Editing an antibody Fv against a DUF3630 protein

The target, a DUF3630 domain-containing protein from the Rhizobium/Agrobacterium group: MTFSISKHDGRTHSLEFDETELPALREFLHSHFKEIDIQEHVIHDDVVIAGTRLLFYYEWDPCLISMDEEGGHLLDFIFTRLSAGET

The starting Fv: VH: QVQLVQSGAEVKKPGSSVKVSCKASGGSFGDYSISWVRQAPGQGLEWMGGIIRIIDLTNYAQKFQGRVTITADESTSTAYMELSSLRSEDTAVYYCARPPPGIKFSNGFGIWGQGTMVTVSS VL: DIQMTQSPSTLSASVGDRVTITCRASQSVRNYLAWYQQKPGKAPKLLIYKASNLLSGVPSRFSGSGSGTEFTLTISSLQPDDFATYYCQQVKGFRPTFGGGTKVEIK

Structure prediction before any mutation:
Amino acid sequence: MTFSISKHDGRTHSLEFDETELPALREFLHSHFKEIDIQEHVIHDDVVIAGTRLLFYYEWDPCLISMDEEGGHLLDFIFTRLSAGET
Amino acid sequence: QVQLVQSGAEVKKPGSSVKVSCKASGGSFGDYSISWVRQAPGQGLEWMGGIIRIIDLTNYAQKFQGRVTITADESTSTAYMELSSLRSEDTAVYYCARPPPGIKFSNGFGIWGQGTMVTVSS
Amino acid sequence: DIQMTQSPSTLSASVGDRVTITCRASQSVRNYLAWYQQKPGKAPKLLIYKASNLLSGVPSRFSGSGSGTEFTLTISSLQPDDFATYYCQQVKGFRPTFGGGTKVEIK
Repeated sequence: MTFSISKHDGRTHSLEFDETELPALREFLHSHFKEIDIQEHVIHDDVVIAGTRLLFYYEWDPCLISMDEEGGHLLDFIFTRLSAGET
Repeated sequence: QVQLVQSGAEVKKPGSSVKVSCKASGGSFGDYSISWVRQAPGQGLEWMGGIIRIIDLTNYAQKFQGRVTITADESTSTAYMELSSLRSEDTAVYYCARPPPGIKFSNGFGIWGQGTMVTVSS
Repeated sequence: DIQMTQSPSTLSASVGDRVTITCRASQSVRNYLAWYQQKPGKAPKLLIYKASNLLSGVPSRFSGSGSGTEFTLTISSLQPDDFATYYCQQVKGFRPTFGGGTKVEIK
């Protein structure tokens, strides 16, 4: 799996991935977090993990985006776990 | 049907600012990004910046950082681009553009405004 | 920003010719590459997205290929309507950039 993270400002981080990795990333999130809800839409999906909002954004290069500072920390944690190569 | 309609042509003096509007109709204004692209006479296309309201993100090309401001008003479904400290080389057609509806992952700009000519002359 | 280099800048061709235009990115953009056609006085028209997918309504003589840093647009048999300027654009991430353009002229 190839993932990268970008930091746009103090709130907005984006975890970037290839569209073929989306199913595995969703399964990773469901297996790693007990309180998770994903609501699907046309060009984005709303993700809530223990009250923290993230967004799958599909308009361009697919990514998982934080919406606040706590979300940014959560994305950094997710990236660290994915980068450890654990399956 | 999604349409982007821009404000009319403008003639400006060097050192002033211009604000071009881009009104969207026929669809999900807040769900899609709006980008601004300019083209000087006889030149290529330049992406200036864009606004992605759903994630509250505004990005600018390095060349325009500090001179361009892109905003949006959801109540009127209108995006704006303001370029300050105008110079003669800013004479160009300014386009707004967005992705086509319903296509995920790596969309180009499928819907364009008609363009707004901005002429900067003394 | 990712720089896009497009070649050639001008191309002379006859109706019926096979035309190939290339675009190179300064770093990998995977397949996040679009192609546009533009005629004088008009806004650009999107032809191809995701490097090789034809937008609905675009003639099948147009095709795109490539990934990573090297991409091509091919017109299999040039038609009179195809004399125009063509642009590539990388759309990876949130800071898209255009190539310099290729003007296809009648020979």

The site centers on the target's stretch from Tyr57 to Pro62, flanked by His41 to Asp45, strand residues such as His8, and the helix carrying Glu19. Antibody residues are marked HC (heavy chain) or LC (light chain), and numbering is sequential along each chain. All structures and binding effects here are model predictions, and experiments might show otherwise.

Variant 1. What does removing a hydroxyl in CDR-L1 do, with LC Y32F? Result: The calculation is indifferent. Phenylalanine lies against the target's Asp61 and Pro62 as tyrosine does, so the hydroxyl seems dispensable, although backbone hydrogen bonds to target Tyr58 and Asp61 drop out elsewhere.

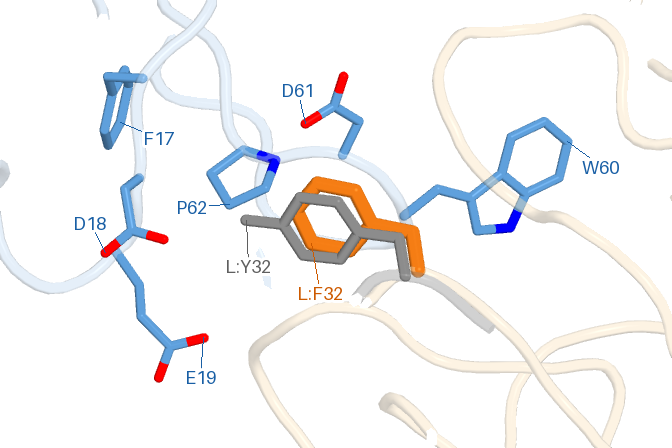
LC Y32F near target Asp61 and Pro62, with the old side chain gray, the new one orange and target residues blue. In every panel, a dashed line is a polar contact in that particular model; the text counts only contacts that most of the models share.

Variant 2. How does an acid fare in CDR-H3, with HC S106E? Result: There is no appreciable change. Serine only grazes target Glu59, and glutamate finds no lasting partner. HC Lys104 gains a salt bridge to target Asp45 while the loop loses backbone bonds to Tyr58 and Glu59, perhaps an even trade.

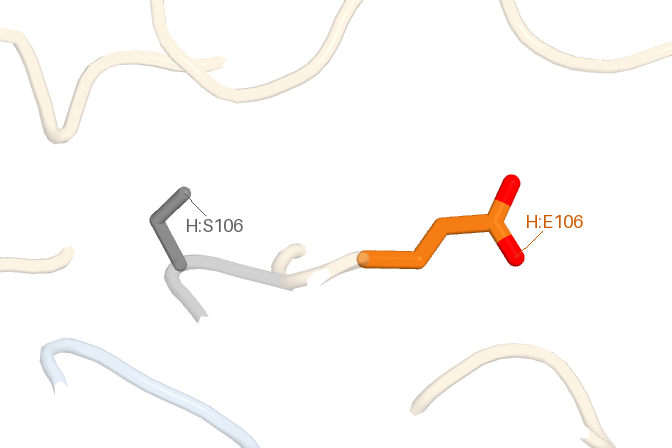
HC S106E, with the old binder overlaid on the new pose and no target residue near enough to draw.

Variant 3. Does the kind of positive charge matter in LC K50R? Result: The calculation has no preference. Both residues form a salt bridge with target Glu19, and arginine's added packing there brings no evident benefit.

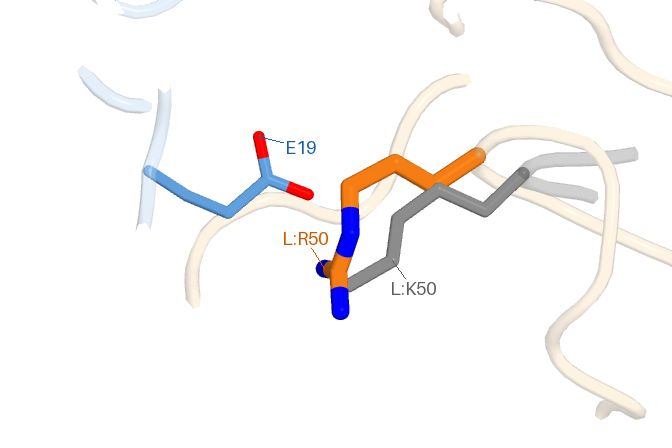
LC K50R beside target Glu19.

Variant 4. What about two aromatic edits, HC S106F and LC F94Y? Result: The pair is neither favored nor disfavored. HC Phe106 merely brushes target Tyr58 to Trp60. LC Tyr94 keeps the target's His8 and Trp60 but loses Tyr57 and Cys63, and CDR-H3 sheds backbone bonds. The contacts do not explain why these losses are tolerated.

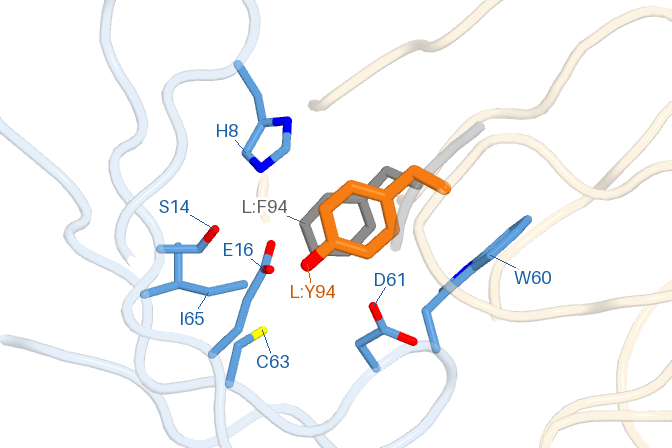
LC F94Y with target His8, Trp60 and Cys63.

Variant 5. What follows from HC I54Q with HC F105I? Result: The calculation rates them level with the working design. In CDR-H2, polar Gln54 keeps target His44 but gives up Leu55 and Tyr57. HC Ile105 retains phenylalanine's packing partners, without its backbone bond to target Tyr58. New contacts from HC Lys104 to target His41, Val42 and Asp45 may compensate.

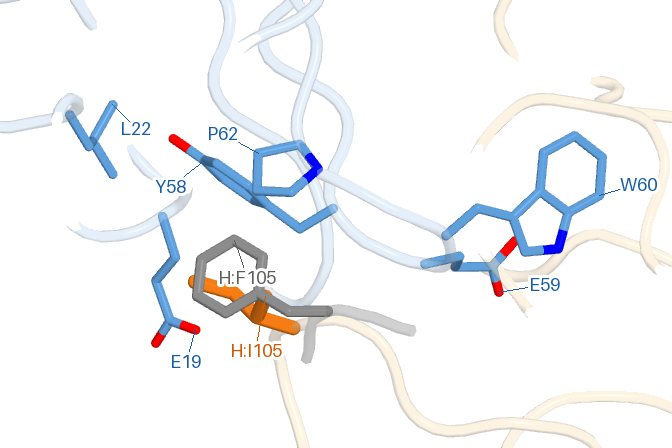
HC F105I among target Glu19, Tyr58 and Pro62.

Variant 6. How do larger side chains fare in CDR-H1 and CDR-H2, with HC D31E and HC L57F? Result: The calculation favors the pair, and this becomes the working design. HC Glu31 settles against target Ile43 and His44, which aspartate hardly reaches. HC Phe57 keeps leucine's contact with target His8 and adds Thr12. Greater reach plausibly helps, but neither edit can be credited alone.

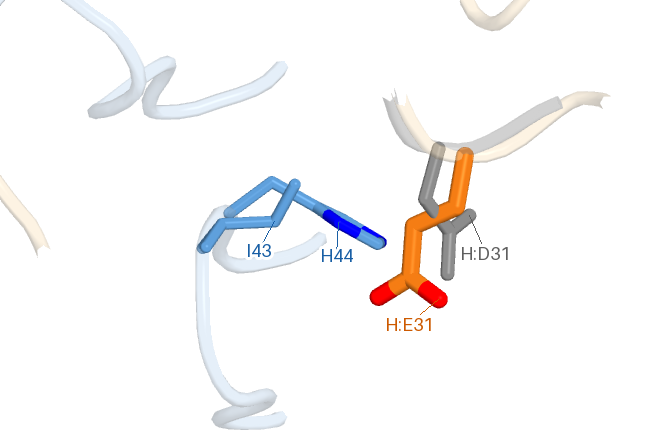
HC D31E beside target Ile43 and His44.

Variant 7. Does charge matter at that CDR-H1 position, given HC E31I? Result: The outcome is essentially unchanged, and glutamate stays. Isoleucine meets the same target residues, Ile43 and His44, suggesting that this position supplies packing surface more than charge.

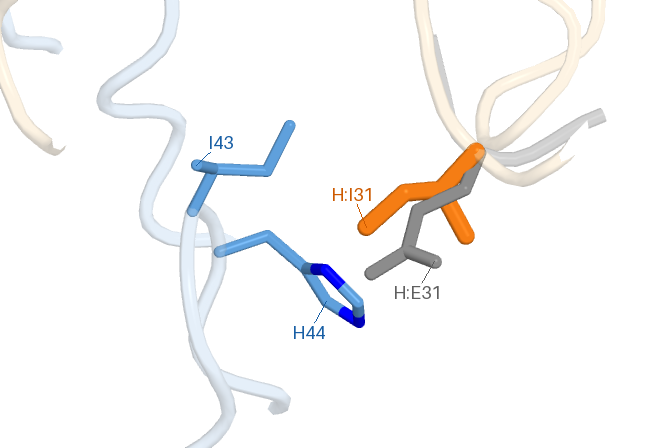
HC E31I beside target Ile43 and His44.

Variant 8. What happens when charges change in both chains, with HC Y32R and LC R30E? Result: This variant is disfavored by the calculation. HC Arg32 keeps tyrosine's contact with target Ile43 and adds a salt bridge to Glu59. LC Glu30, however, loses arginine's hydrogen bond to target Thr2 and salt bridge to Asp18. An acid facing an acidic surface is a likely cost, though the edits are not separated.

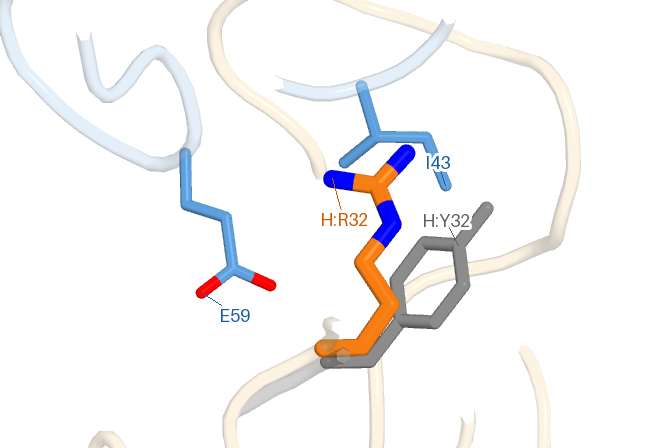
HC Y32R with target Ile43 and Glu59.

Variant 9. What does swapping an amide for an acid do, in HC N107D? Result: The calculation disfavors it. Asparagine hydrogen-bonds to the backbone of target Glu59, whereas aspartate only skims Glu59 and Trp60. Repulsion from Glu59 is a plausible cause.

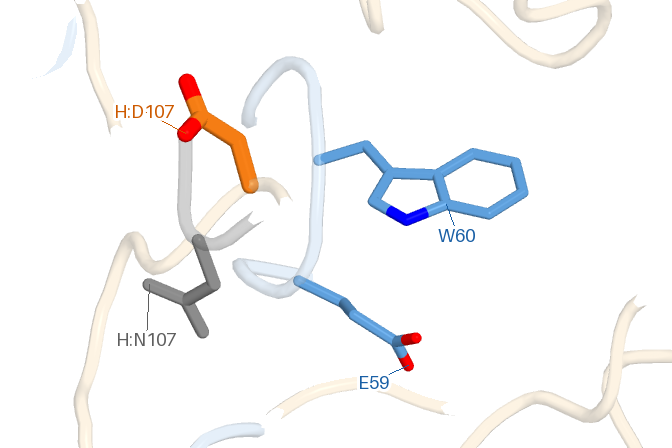
HC N107D near target Glu59 and Trp60.

Variant 10. How are HC S33K and LC P96Y received? Result: They are strongly disfavored, and the model cannot place the antibody reliably. In the working design, HC Ser33 hydrogen-bonds to target Glu59, and LC Pro96 rests against Trp60. Larger residues may crowd this central region, but without a dependable structure neither edit can be singled out.

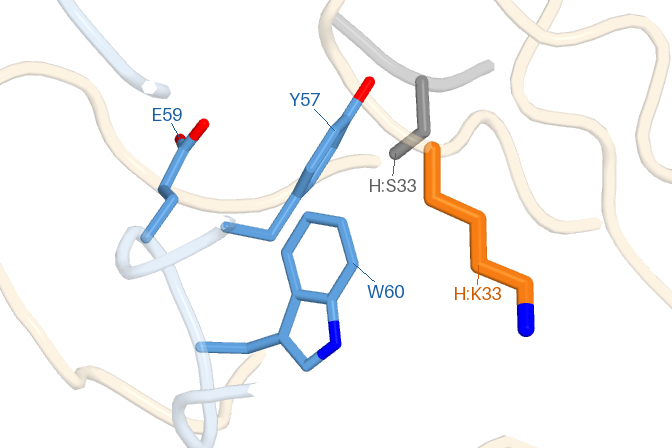
HC S33K with target Tyr57, Glu59 and Trp60.

Variant 11. What does a small polar residue do in CDR-H2, with HC F57N? Result: The edit is disfavored. The ring covers target His8 and Thr12, while asparagine holds no steady contact. This patch appears to reward a sizeable nonpolar side chain, and a new salt bridge from LC Lys92 to target Asp61 does not make up the difference.

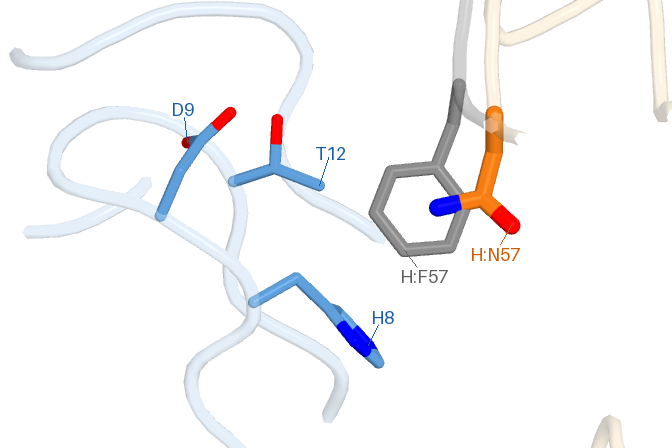
HC F57N near target His8, Asp9 and Thr12.

Variant 12. And an aliphatic residue in place of a ring, LC Y32L? Result: Favored by the calculation, this becomes the working design. Leucine still touches target Asp61 and Pro62, so the clearer changes lie elsewhere. LC Arg30 gains a salt bridge to Asp61, LC Lys50 packs against Glu19, and HC Trp47 reaches Trp60, although HC Phe105 loses its backbone bond to Tyr58. Since phenylalanine made no difference here, a smaller side chain may let the neighbors settle.

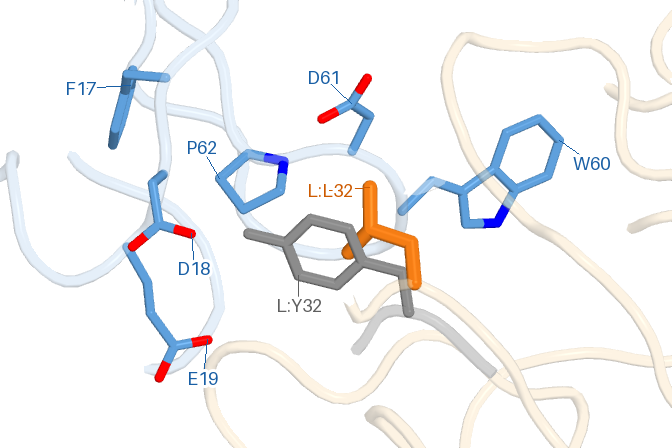
LC Y32L near target Asp61 and Pro62.

Variant 13. What does a guanidinium group change in CDR-H3, with HC K104R? Result: The calculation sees little difference, so lysine stays. Arginine keeps the contact with target Tyr58, adds a salt bridge to Asp45 and hydrogen-bonds to the backbone of His41 and Val42. These attractive contacts alone do not yield a better prediction.

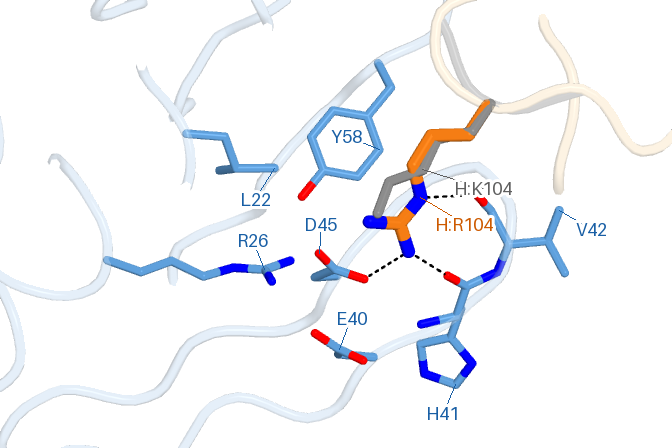
HC K104R with target His41, Val42, Asp45 and Tyr58.

Variant 14. What if HC K104R comes with HC P99A and HC I103L? Result: The calculation favors the combination, and the working design takes all three edits. Arg104 repeats its contacts from variant 13. Ala99 meets target Glu59 as proline does, and Leu103, like isoleucine, hardly touches Ile43. HC Ser106 now hydrogen-bonds to the backbone of target Tyr58, Glu59 and Trp60. Because arginine alone was neutral, one or both companions seem necessary, perhaps by letting the loop adjust its shape.

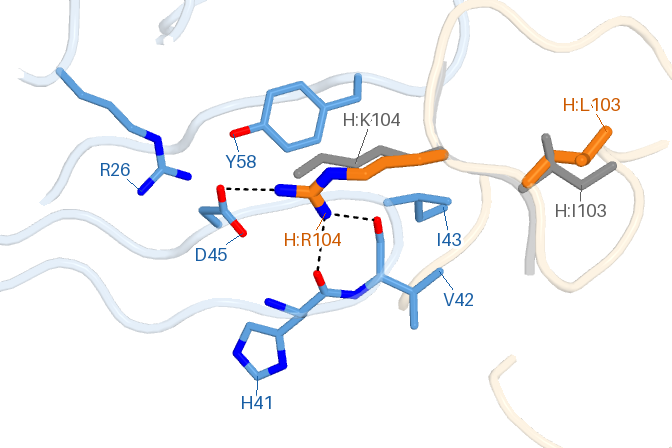
HC K104R and HC I103L near target His41, Val42, Ile43, Asp45 and Tyr58.

Variant 15. What comes of HC S106P together with LC L32Y? Result: The pair is disfavored by the calculation. Proline, which lacks both a backbone NH and a hydroxyl, trades serine's hydrogen bonds for packing against target Ile43 and Glu59. Tyrosine touches target Pro62 as well as Asp61, but LC Arg30 loses its bridge to Asp61. Either edit could contribute, and the tyrosine reverses a previously favored change.

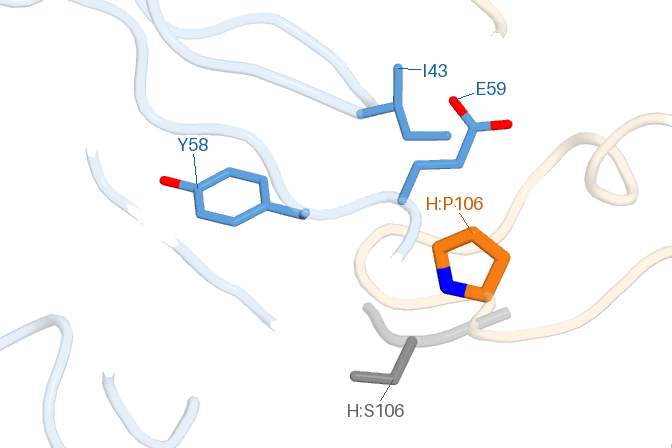
HC S106P near target Ile43, Tyr58 and Glu59, with the old binder overlaid on the new pose.

Variant 16. What does trimming a side chain do, in HC N107A? Result: The calculation is unmoved, and asparagine stays. Alanine only brushes target Glu59, without asparagine's backbone hydrogen bond. This tolerance suggests that aspartate's penalty, seen in an earlier working design, came from its charge more than from lost bonding.

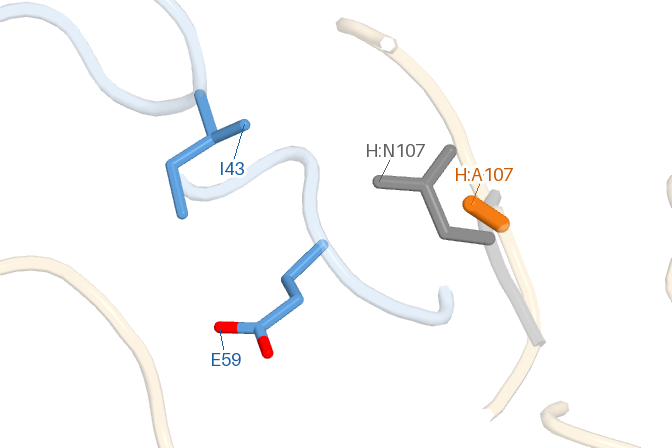
HC N107A near target Ile43 and Glu59.

The best design overall is variant 14, which the calculation favors over the start by a large margin, with a confidently modelled interface. It carries HC D31E, L57F, P99A, I103L and K104R, plus LC Y32L.

Its sequence: VH: QVQLVQSGAEVKKPGSSVKVSCKASGGSFGEYSISWVRQAPGQGLEWMGGIIRIIDFTNYAQKFQGRVTITADESTSTAYMELSSLRSEDTAVYYCARAPPGLRFSNGFGIWGQGTMVTVSS VL: DIQMTQSPSTLSASVGDRVTITCRASQSVRNLLAWYQQKPGKAPKLLIYKASNLLSGVPSRFSGSGSGTEFTLTISSLQPDDFATYYCQQVKGFRPTFGGGTKVEIK

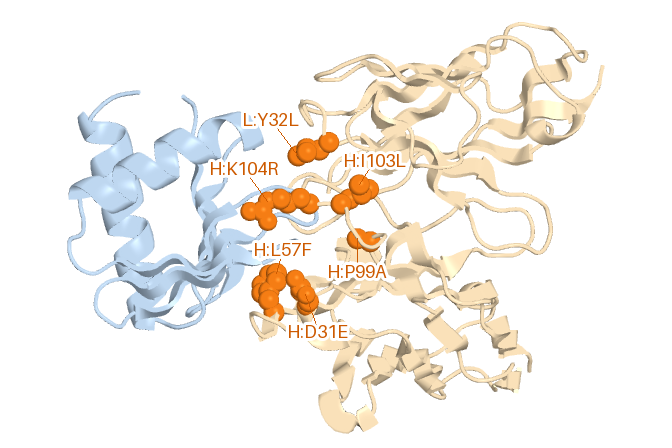
The whole final complex, with the target pale blue, the binder pale orange and side chains that differ from the start as orange spheres.

What, then, does this target want? The predictions favor a close fit around its Tyr58 to Asp61. HC Ser33 hydrogen-bonds to Glu59, HC Ser106 follows the target backbone, and HC Phe109, LC Phe94 and LC Pro96 surround Trp60. Around that core, they favor a large nonpolar residue at HC 57, enough bulk at HC 31 to reach Ile43 and His44, and leucine over an aromatic ring at LC 32.

Positive residues meet the target's acids: LC Arg30 at Asp61, lysine or arginine at LC 50 against Glu19, and HC Arg104 at Asp45, the last favored only alongside HC Ala99 and Leu103. An added salt bridge is no guarantee of a gain.

The predictions argue against aspartate at HC 107 and asparagine at HC 57. On evidence from paired edits only, they also caution against glutamate at LC 30 with arginine at HC 32, proline at HC 106 with tyrosine at LC 32, and above all enlarging HC 33 and LC 96 together.